Designing a nanobody against a PocR domain-containing protein

Target, a PocR domain-containing protein from the Olavius algarvensis Delta 1 endosymbiont: MRLTDIAPLETWRELEKKINARSGLNASVFDAEGIRITDYVNWANKLCPAIKGNEKGQSYICAVAHQNIAAQAAKTGRPVIETCDAGMLKLVVPIFINGDFLGVAGGCGCIGPDEAVDTFMISKTTRINAKKLLELAEEIPLMTRDVAVSNAGYIENEIVRLTRLLDKNLMKNPN

Starting nanobody, numbered sequentially rather than by an antibody scheme: QVQLQESGGGLVQAGGSLRLSCAASGNLFSRYWMGWYRQAPGKEREFVAAISKSGTTVYADSVKGRFTISRDNAKNTVYLQMNSLKPEDTAVYYCASVQFRYWGQGTQVTVSS

All structures and binding outcomes here are computed predictions, not measurements.

1. Does Ser54→Gly in the binder damage binding to the target? Prediction: It does; modelled binding suffers. Ser54, in the CDR2 loop, rests against target Val64 and hydrogen bonds to target Asn68 and Asp85, linking a helix to a neighboring loop. Glycine has no side chain to do this and makes the backbone more flexible, which may explain why the variant cannot be placed reliably on the target. The starting design remains the parent sequence.

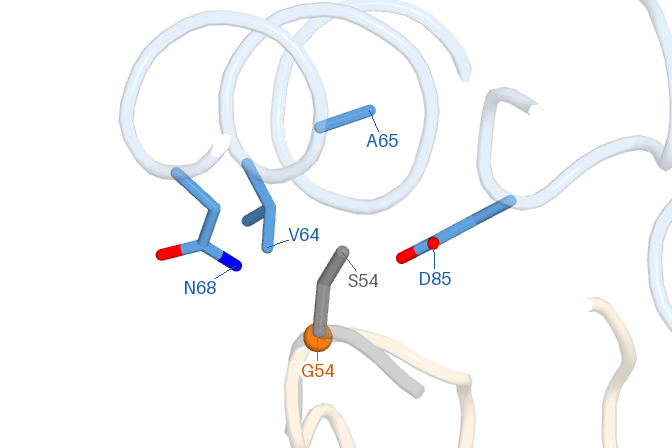
Ser54→Gly, with the old side chain in gray, the new residue in orange, and target Val64, Ala65, Asn68 and Asp85 in blue. The close-ups each come from a single predicted structure, whose polar contacts are dashed; the description keeps to bonds found in a majority of the models.

2. Is binding impaired by Phe100→Leu? Prediction: No, it is expected to be preserved. Phe100, in the binder's CDR3, only grazes target Asp114 and Ala116, and leucine makes no lasting contact. Binder Trp33 loses its packing on target Asp118, as does binder Val98 on target Met121, at little apparent cost. The aromatic ring seems dispensable, but with no gain the mutation is not kept.

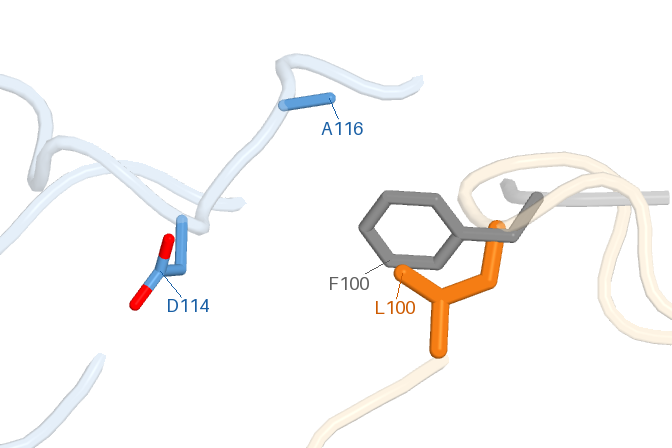
Phe100→Leu, shown with target Asp114 and Ala116.

3. Does Phe100→Val compromise binding? Prediction: Yes, computed binding is compromised. No dependable complex emerges, and losing a glancing touch on target Asp114 and Ala116 hardly explains that, since leucine is tolerated. Valine branches closer to the backbone than phenylalanine or leucine does, so it may alter the shape of CDR3. The parent sequence stands.

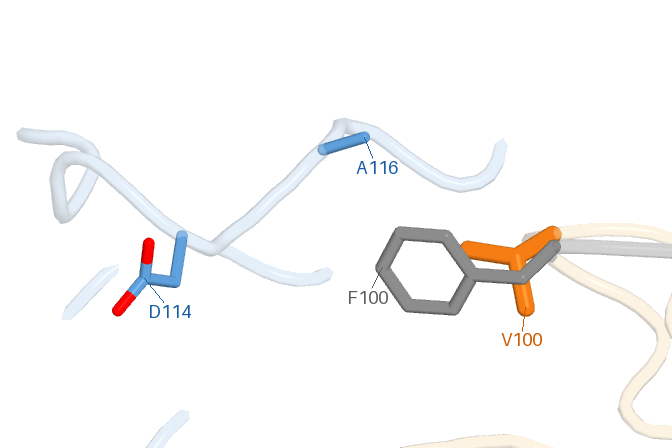
Phe100→Val, shown with target Asp114 and Ala116.

4. Is it true that Ser54→Tyr/Thr56→Ile binds more poorly than the parent sequence? Prediction: No, it is predicted to bind far more strongly. Binder Tyr54 gives up serine's hydrogen bonds, spreads across target Val64, Ala65, Asn68, Cys84 and Asp85, and hydrogen bonds to the backbone of target Thr83. Binder Ile56 loses threonine's bond to the backbone of target Tyr60 but packs against both Tyr60 and Val64. Binder Trp33 also shifts its packing from target Asp118 to Asp85. Covering this largely nonpolar helical surface probably outweighs the lost polar bonds, though neither mutation can be credited alone. This variant becomes the parent sequence.

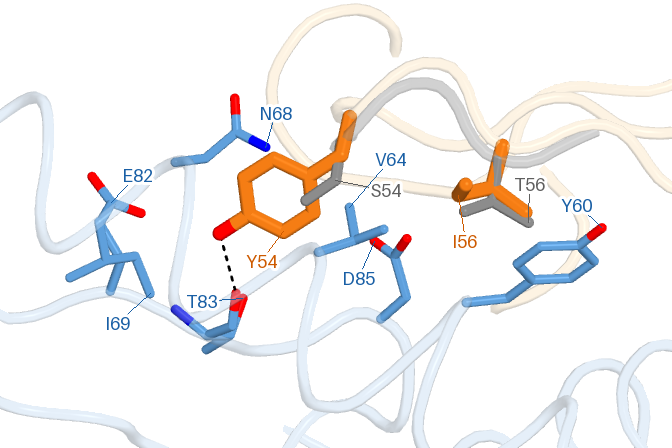
Ser54→Tyr/Thr56→Ile among target Tyr60, Val64, Asn68, Thr83 and Asp85.

5. Does Tyr54→Thr/Val98→Asp retain, exceed or fall short of the parent sequence's binding? Prediction: It is computed to fall far short. Threonine is too small to span the target surface from Val64 to Asp85 as tyrosine does. In CDR3, aspartate puts a charge where binder Val98 meets the hydrophobic target residues Phe120 and Met121. Either change could account for the lack of a well-defined complex, and both are dropped.

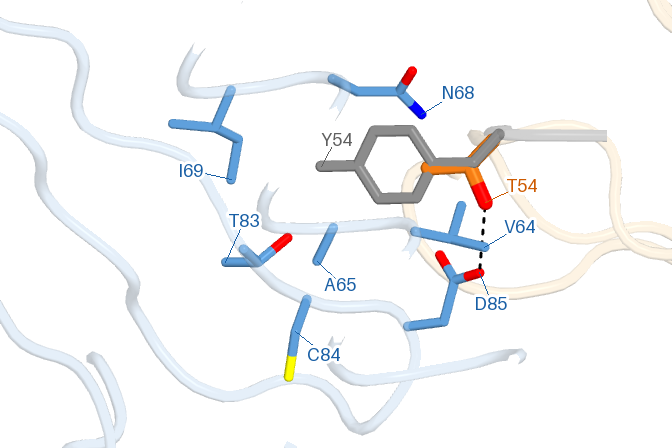
Tyr54→Thr, with target Val64, Ala65, Asn68, Thr83, Cys84 and Asp85.

6. Is the Tyr54→Arg variant predicted to bind more strongly? Prediction: No, it appears to bind far more weakly. Its position on the target becomes uncertain, and this single mutation shows how much binder position 54 matters. Arginine is long, but also flexible and charged, so it probably cannot replace an aromatic ring against target Val64 and Ala65, even with the acidic target Asp85 nearby. Tyrosine stays.

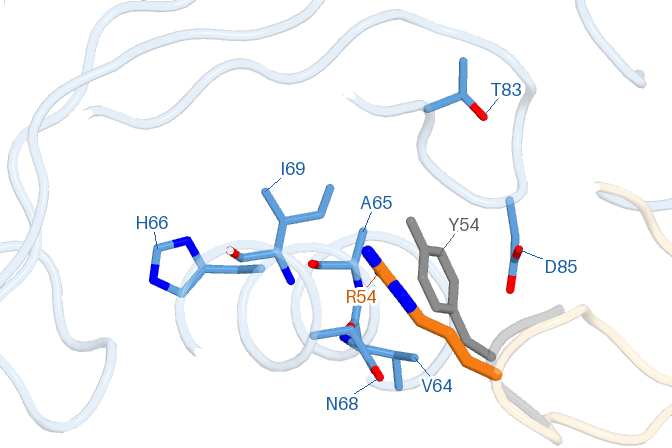
Tyr54→Arg laid onto the parent's pose, with target Val64, Ala65, Asn68, Thr83 and Asp85.

7. Does Ser52→Thr/Arg101→Lys damage binding? Prediction: It does; modelled binding suffers greatly. In CDR2, binder Thr52 keeps serine's hydrogen bond and packing with target Asp85, while neither residue at CDR3 position 101 steadily touches the target. The differences lie elsewhere: binder Trp33 lets go of target Asp85 and bonds to target Asp118, and binder Phe47 loses target Met121. Threonine's extra methyl group may crowd its neighbors, although the two mutations are not tested separately. Neither is kept.

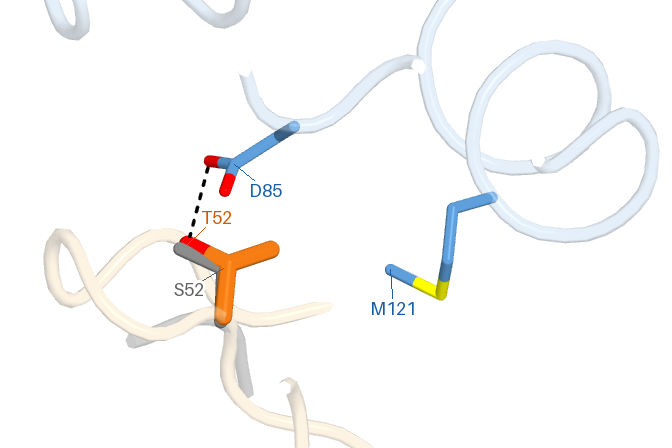
Ser52→Thr beside target Asp85 and Met121.

8. Is binding impaired by Lys53→Tyr/Gln99→Val? Prediction: Yes, it is expected to be severely impaired. In the parent sequence, Lys53 of CDR2 hydrogen bonds to the backbone and side chain of target Thr83, on a strand. Gln99 of CDR3 bonds to the backbone of target Ala116 and leans on target Asp118. The variant has no reliable placement. Tyrosine may be a poor stand-in for lysine's flexible amine, or valine may be too short to reach the target loop. The parent sequence is unchanged.

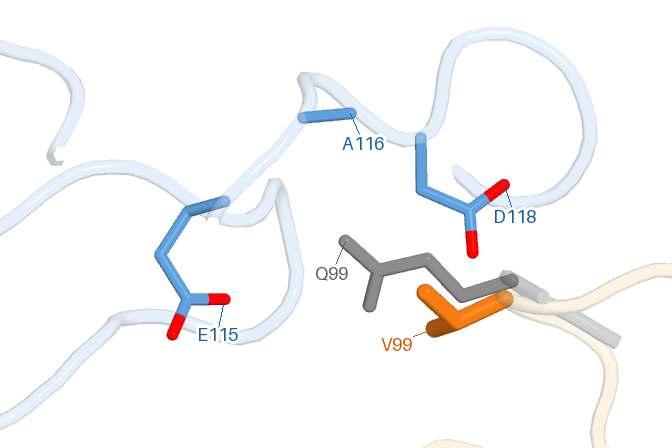
Gln99→Val laid onto the parent's pose, with target Glu115, Ala116 and Asp118.

9. Does Ser52→Met compromise binding? Prediction: Yes, computed binding is badly compromised. Methionine lies against target Asp85 and Met121 but forfeits serine's hydrogen bond to Asp85, and a new bond to that residue from the backbone of binder Lys53 does not compensate. As in the threonine variant, binder Trp33 loses target Asp85 and binder Phe47 loses target Met121. The shared pattern suggests that position 52 has room only for a small side chain, and serine stays.

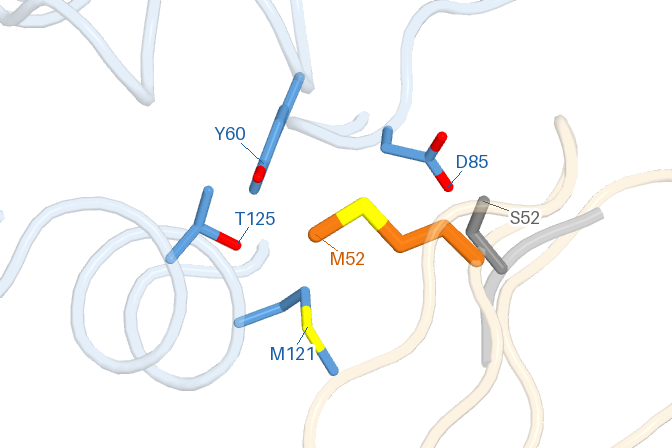
Ser52→Met, with target Tyr60, Asp85, Met121 and Thr125.

10. A colleague thinks Val58→Asn/Arg101→Phe binds more poorly than the parent sequence; is that so? Prediction: No, modelled binding is comparable. Binder Val58, in CDR2, sits against Met121 and Lys124 on a target helix. Asparagine keeps the Lys124 contact and trades Met121 for a hydrogen bond to target Thr125, plausibly an even exchange at a partly polar site. Binder Phe101 finds no stable partner, and binder Val98 slips off target Phe120. The pair is not carried forward.

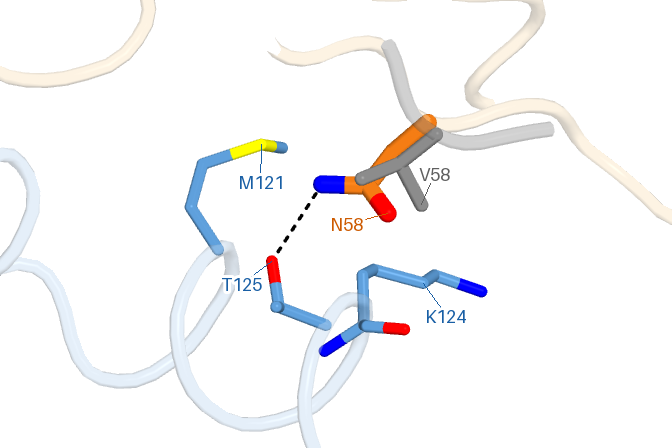
Val58→Asn beside target Met121, Lys124 and Thr125.

11. Does Gln99→Leu/Phe100→Leu retain, exceed or fall short of the parent sequence's binding? Prediction: It is computed to exceed it. Binder Leu99 replaces glutamine's hydrogen bond to target Ala116 with packing and still touches target Asp118, while binder Leu100 makes no persistent contact. Binder Val58 gains target Thr125, and binder Val98 leaves target Phe120 and Met121. Phe100→Leu alone is neutral in the starting design, which hints that leucine's fit at position 99 helps, though a joint effect is possible. Both mutations enter the parent sequence.

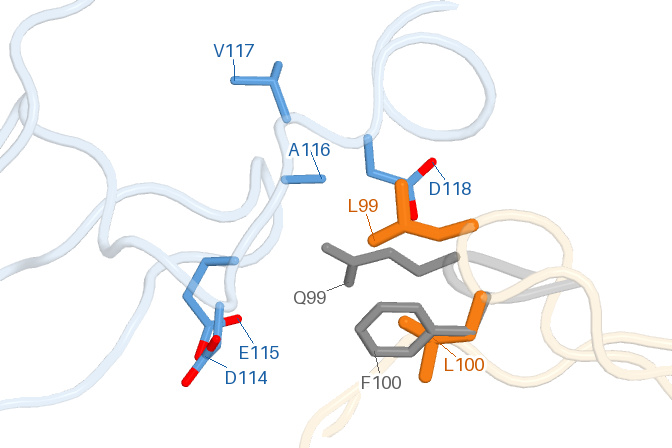
Gln99→Leu/Phe100→Leu along target residues Asp114 to Asp118.

12. Is the Arg101→Gly variant predicted to bind more strongly? Prediction: Yes, it appears to bind more strongly. Neither arginine nor glycine at this binder position holds a contact with the target, so the contacts do not explain the gain. Glycine might let CDR3 settle into a more suitable shape, but that is conjecture. The mutation joins the parent sequence.

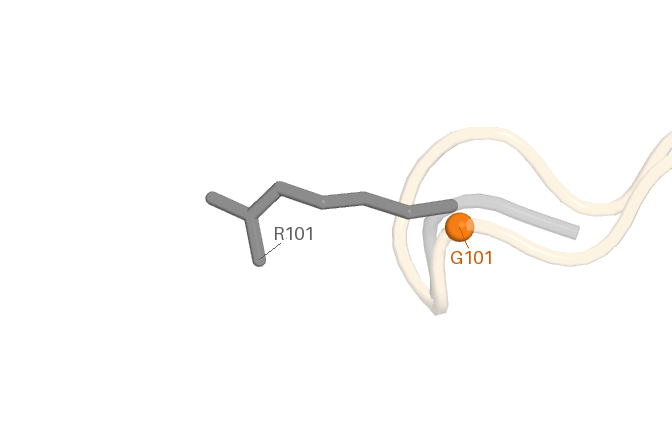
Arg101→Gly, with no target residue near enough to be drawn.

13. Does Arg31→Asn/Leu99→Asn damage binding? Prediction: It does; modelled binding suffers greatly. Binder Arg31, in CDR1, forms a salt bridge with target Glu115, whereas the short, neutral asparagine merely brushes target Thr83. At binder position 99, asparagine keeps target Asp118 but loses leucine's packing on target Ala116. The missing charge pair and the reduced packing may both weaken the hold on this acidic loop. Both mutations are discarded.

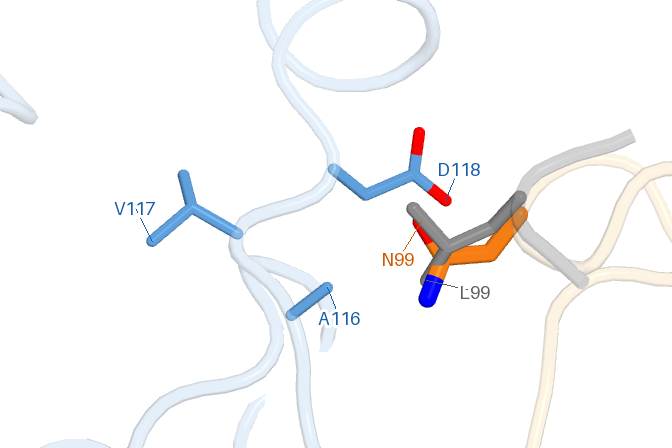
Leu99→Asn, with target Ala116, Val117 and Asp118.

14. Is binding impaired by Tyr32→Phe/Val58→Gly? Prediction: Yes, it is expected to be severely impaired. Binder Tyr32, in CDR1, hydrogen bonds to target Glu115, and phenylalanine lacks the necessary hydroxyl. Glycine removes the binder side chain that lies against target Met121, Lys124 and Thr125. No convincing bound arrangement is found, and either loss could be responsible. The parent sequence stands.

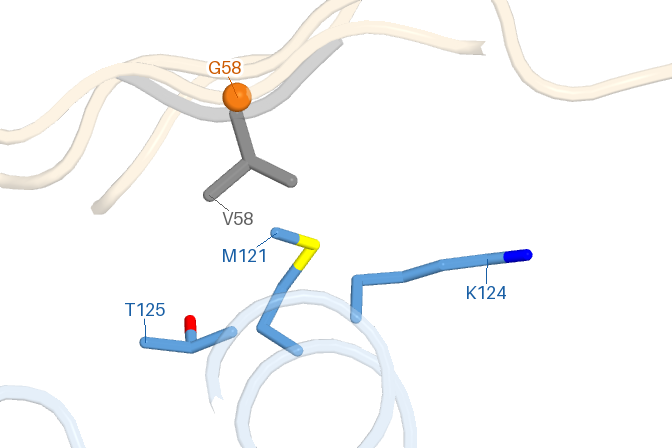
Val58→Gly laid onto the parent's pose, with target Met121, Lys124 and Thr125.

15. Does Tyr54→Ile/Ile56→Val compromise binding? Prediction: Yes, computed binding is badly compromised. In the parent sequence, binder Tyr54 now reaches target Ile69 as well as its earlier partners, and binder Ile56 covers target Tyr60 and Val64. Both replacements are nonpolar but smaller, and isoleucine has no hydroxyl for the backbone of target Thr83. The complex becomes poorly defined, suggesting that this patch needs reach and shape as well as hydrophobicity. Neither mutation is kept.

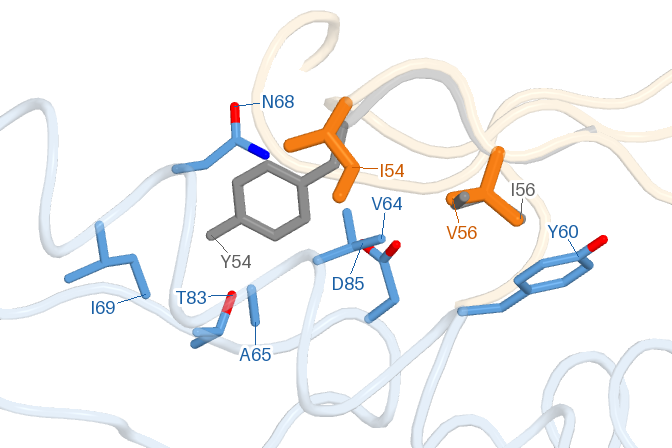
Tyr54→Ile/Ile56→Val laid onto the parent's pose, with target Tyr60, Val64, Asn68, Ile69 and Thr83.

16. Is it true that Trp33→Ile/Lys53→Arg binds more poorly than the parent sequence? Prediction: Yes, it is predicted to bind far more poorly. Binder Trp33, in CDR1, packs against target Asp85 and Met121 and hydrogen bonds to the Asp85 backbone. Isoleucine offers neither the broad ring nor its hydrogen bond donor. Arginine keeps the charge of binder Lys53, but its wider tip may fit target Thr83 less well. The variant's placement is too uncertain to tell these causes apart, and it is set aside.

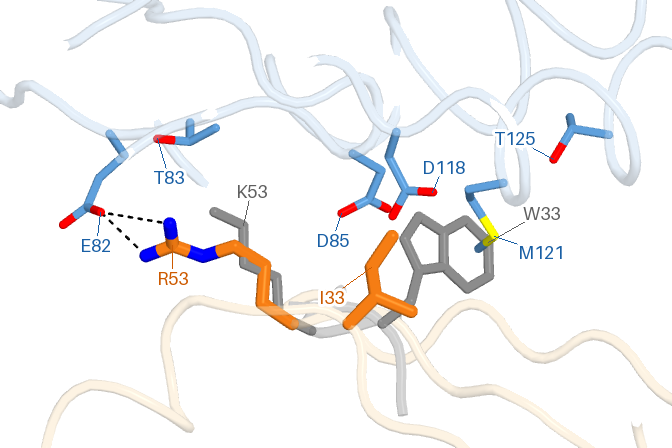
Trp33→Ile/Lys53→Arg, with target Glu82, Thr83, Asp85, Asp118 and Met121.

17. Does Trp33→Leu/Lys53→Thr retain, exceed or fall short of the parent sequence's binding? Prediction: It is computed to fall far short. Again no trustworthy complex forms. Leucine probably cannot bridge target Asp85 and Met121 as tryptophan does, and threonine may be too short to bond with target Thr83. Because binder positions 33 and 53 change together once more, their separate contributions remain unknown. The parent sequence keeps tryptophan and lysine.

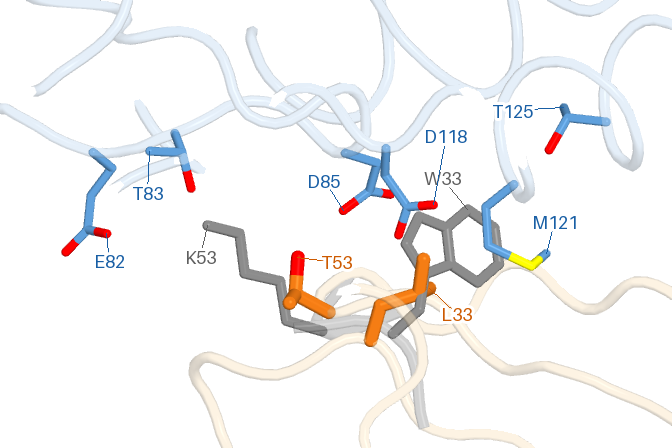
Trp33→Leu/Lys53→Thr laid onto the parent's pose, with target Glu82, Thr83, Asp85 and Met121.

18. Is the Lys53→Gly/Tyr54→His variant predicted to bind more strongly? Prediction: No, it appears to bind far more weakly. Binder Lys53 and Tyr54 both hydrogen bond to target Thr83. Glycine removes the amine, and histidine, though aromatic, is shorter and more polar than tyrosine. Together they may loosen CDR2 from both the strand and the helix of the target, consistent with the variant's unsettled position. The pair is dropped.

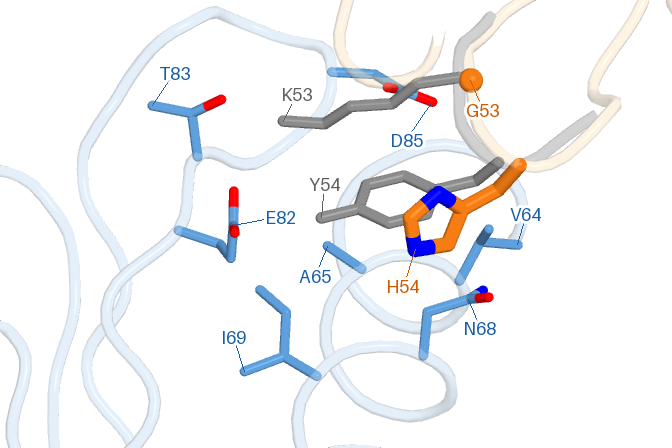
Lys53→Gly/Tyr54→His laid onto the parent's pose, with target Val64, Asn68, Glu82, Thr83 and Asp85.

The best design overall is variant 12, which carries Ser54→Tyr/Thr56→Ile/Gln99→Leu/Phe100→Leu/Arg101→Gly. It is predicted to bind far more strongly than the starting nanobody, and its interface is modelled with confidence.

Final sequence: QVQLQESGGGLVQAGGSLRLSCAASGNLFSRYWMGWYRQAPGKEREFVAAISKYGITVYADSVKGRFTISRDNAKNTVYLQMNSLKPEDTAVYYCASVLLGYWGQGTQVTVSS

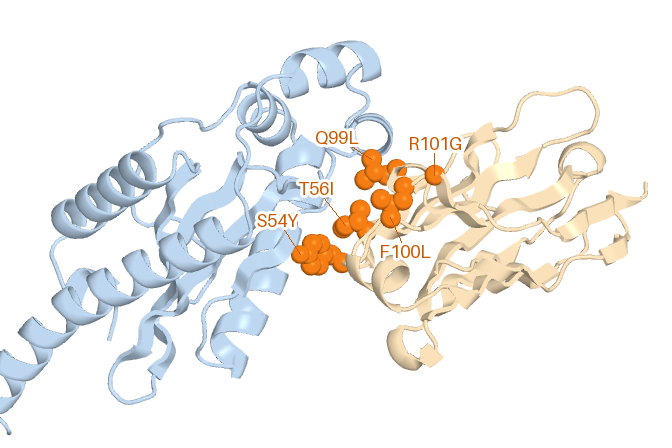
The whole final complex, with the target pale blue, the binder pale orange, and side chains that differ from the start as orange spheres.

Against this target, the predictions favor a CDR2 that covers the helical surface from target Tyr60 to Ile69, with a large, hydroxyl-bearing aromatic ring at binder position 54 and isoleucine at 56. Beside these, they favor a small Ser52 and a broad Trp33 on the binder to engage target Asp85, and a long hydrogen bond donor, binder Lys53, for target Thr83.

The target helix bearing Phe120 and Met121 is met by aromatic and nonpolar binder residues: Trp33, Tyr37, Phe47, Ala50 and Val58, although asparagine at 58 is tolerated in one pairing. Along the target's acidic loop, binder Arg31 and Tyr32 supply a positive charge and a hydroxyl for Glu115, and binder Leu99 lies against target Ala116 and Asp118. Binder Asp61 adds an untested salt bridge to target Arg127, near the like charge of binder Lys64. Glycine is favored at binder position 101 despite making no steady contact.

The predictions argue against enlarging binder position 52, putting a small or charged residue at 54, or using valine at 100. On the less direct evidence of paired mutations, they also discourage replacing binder Trp33 or Lys53, or removing the groups that pair with target Glu115.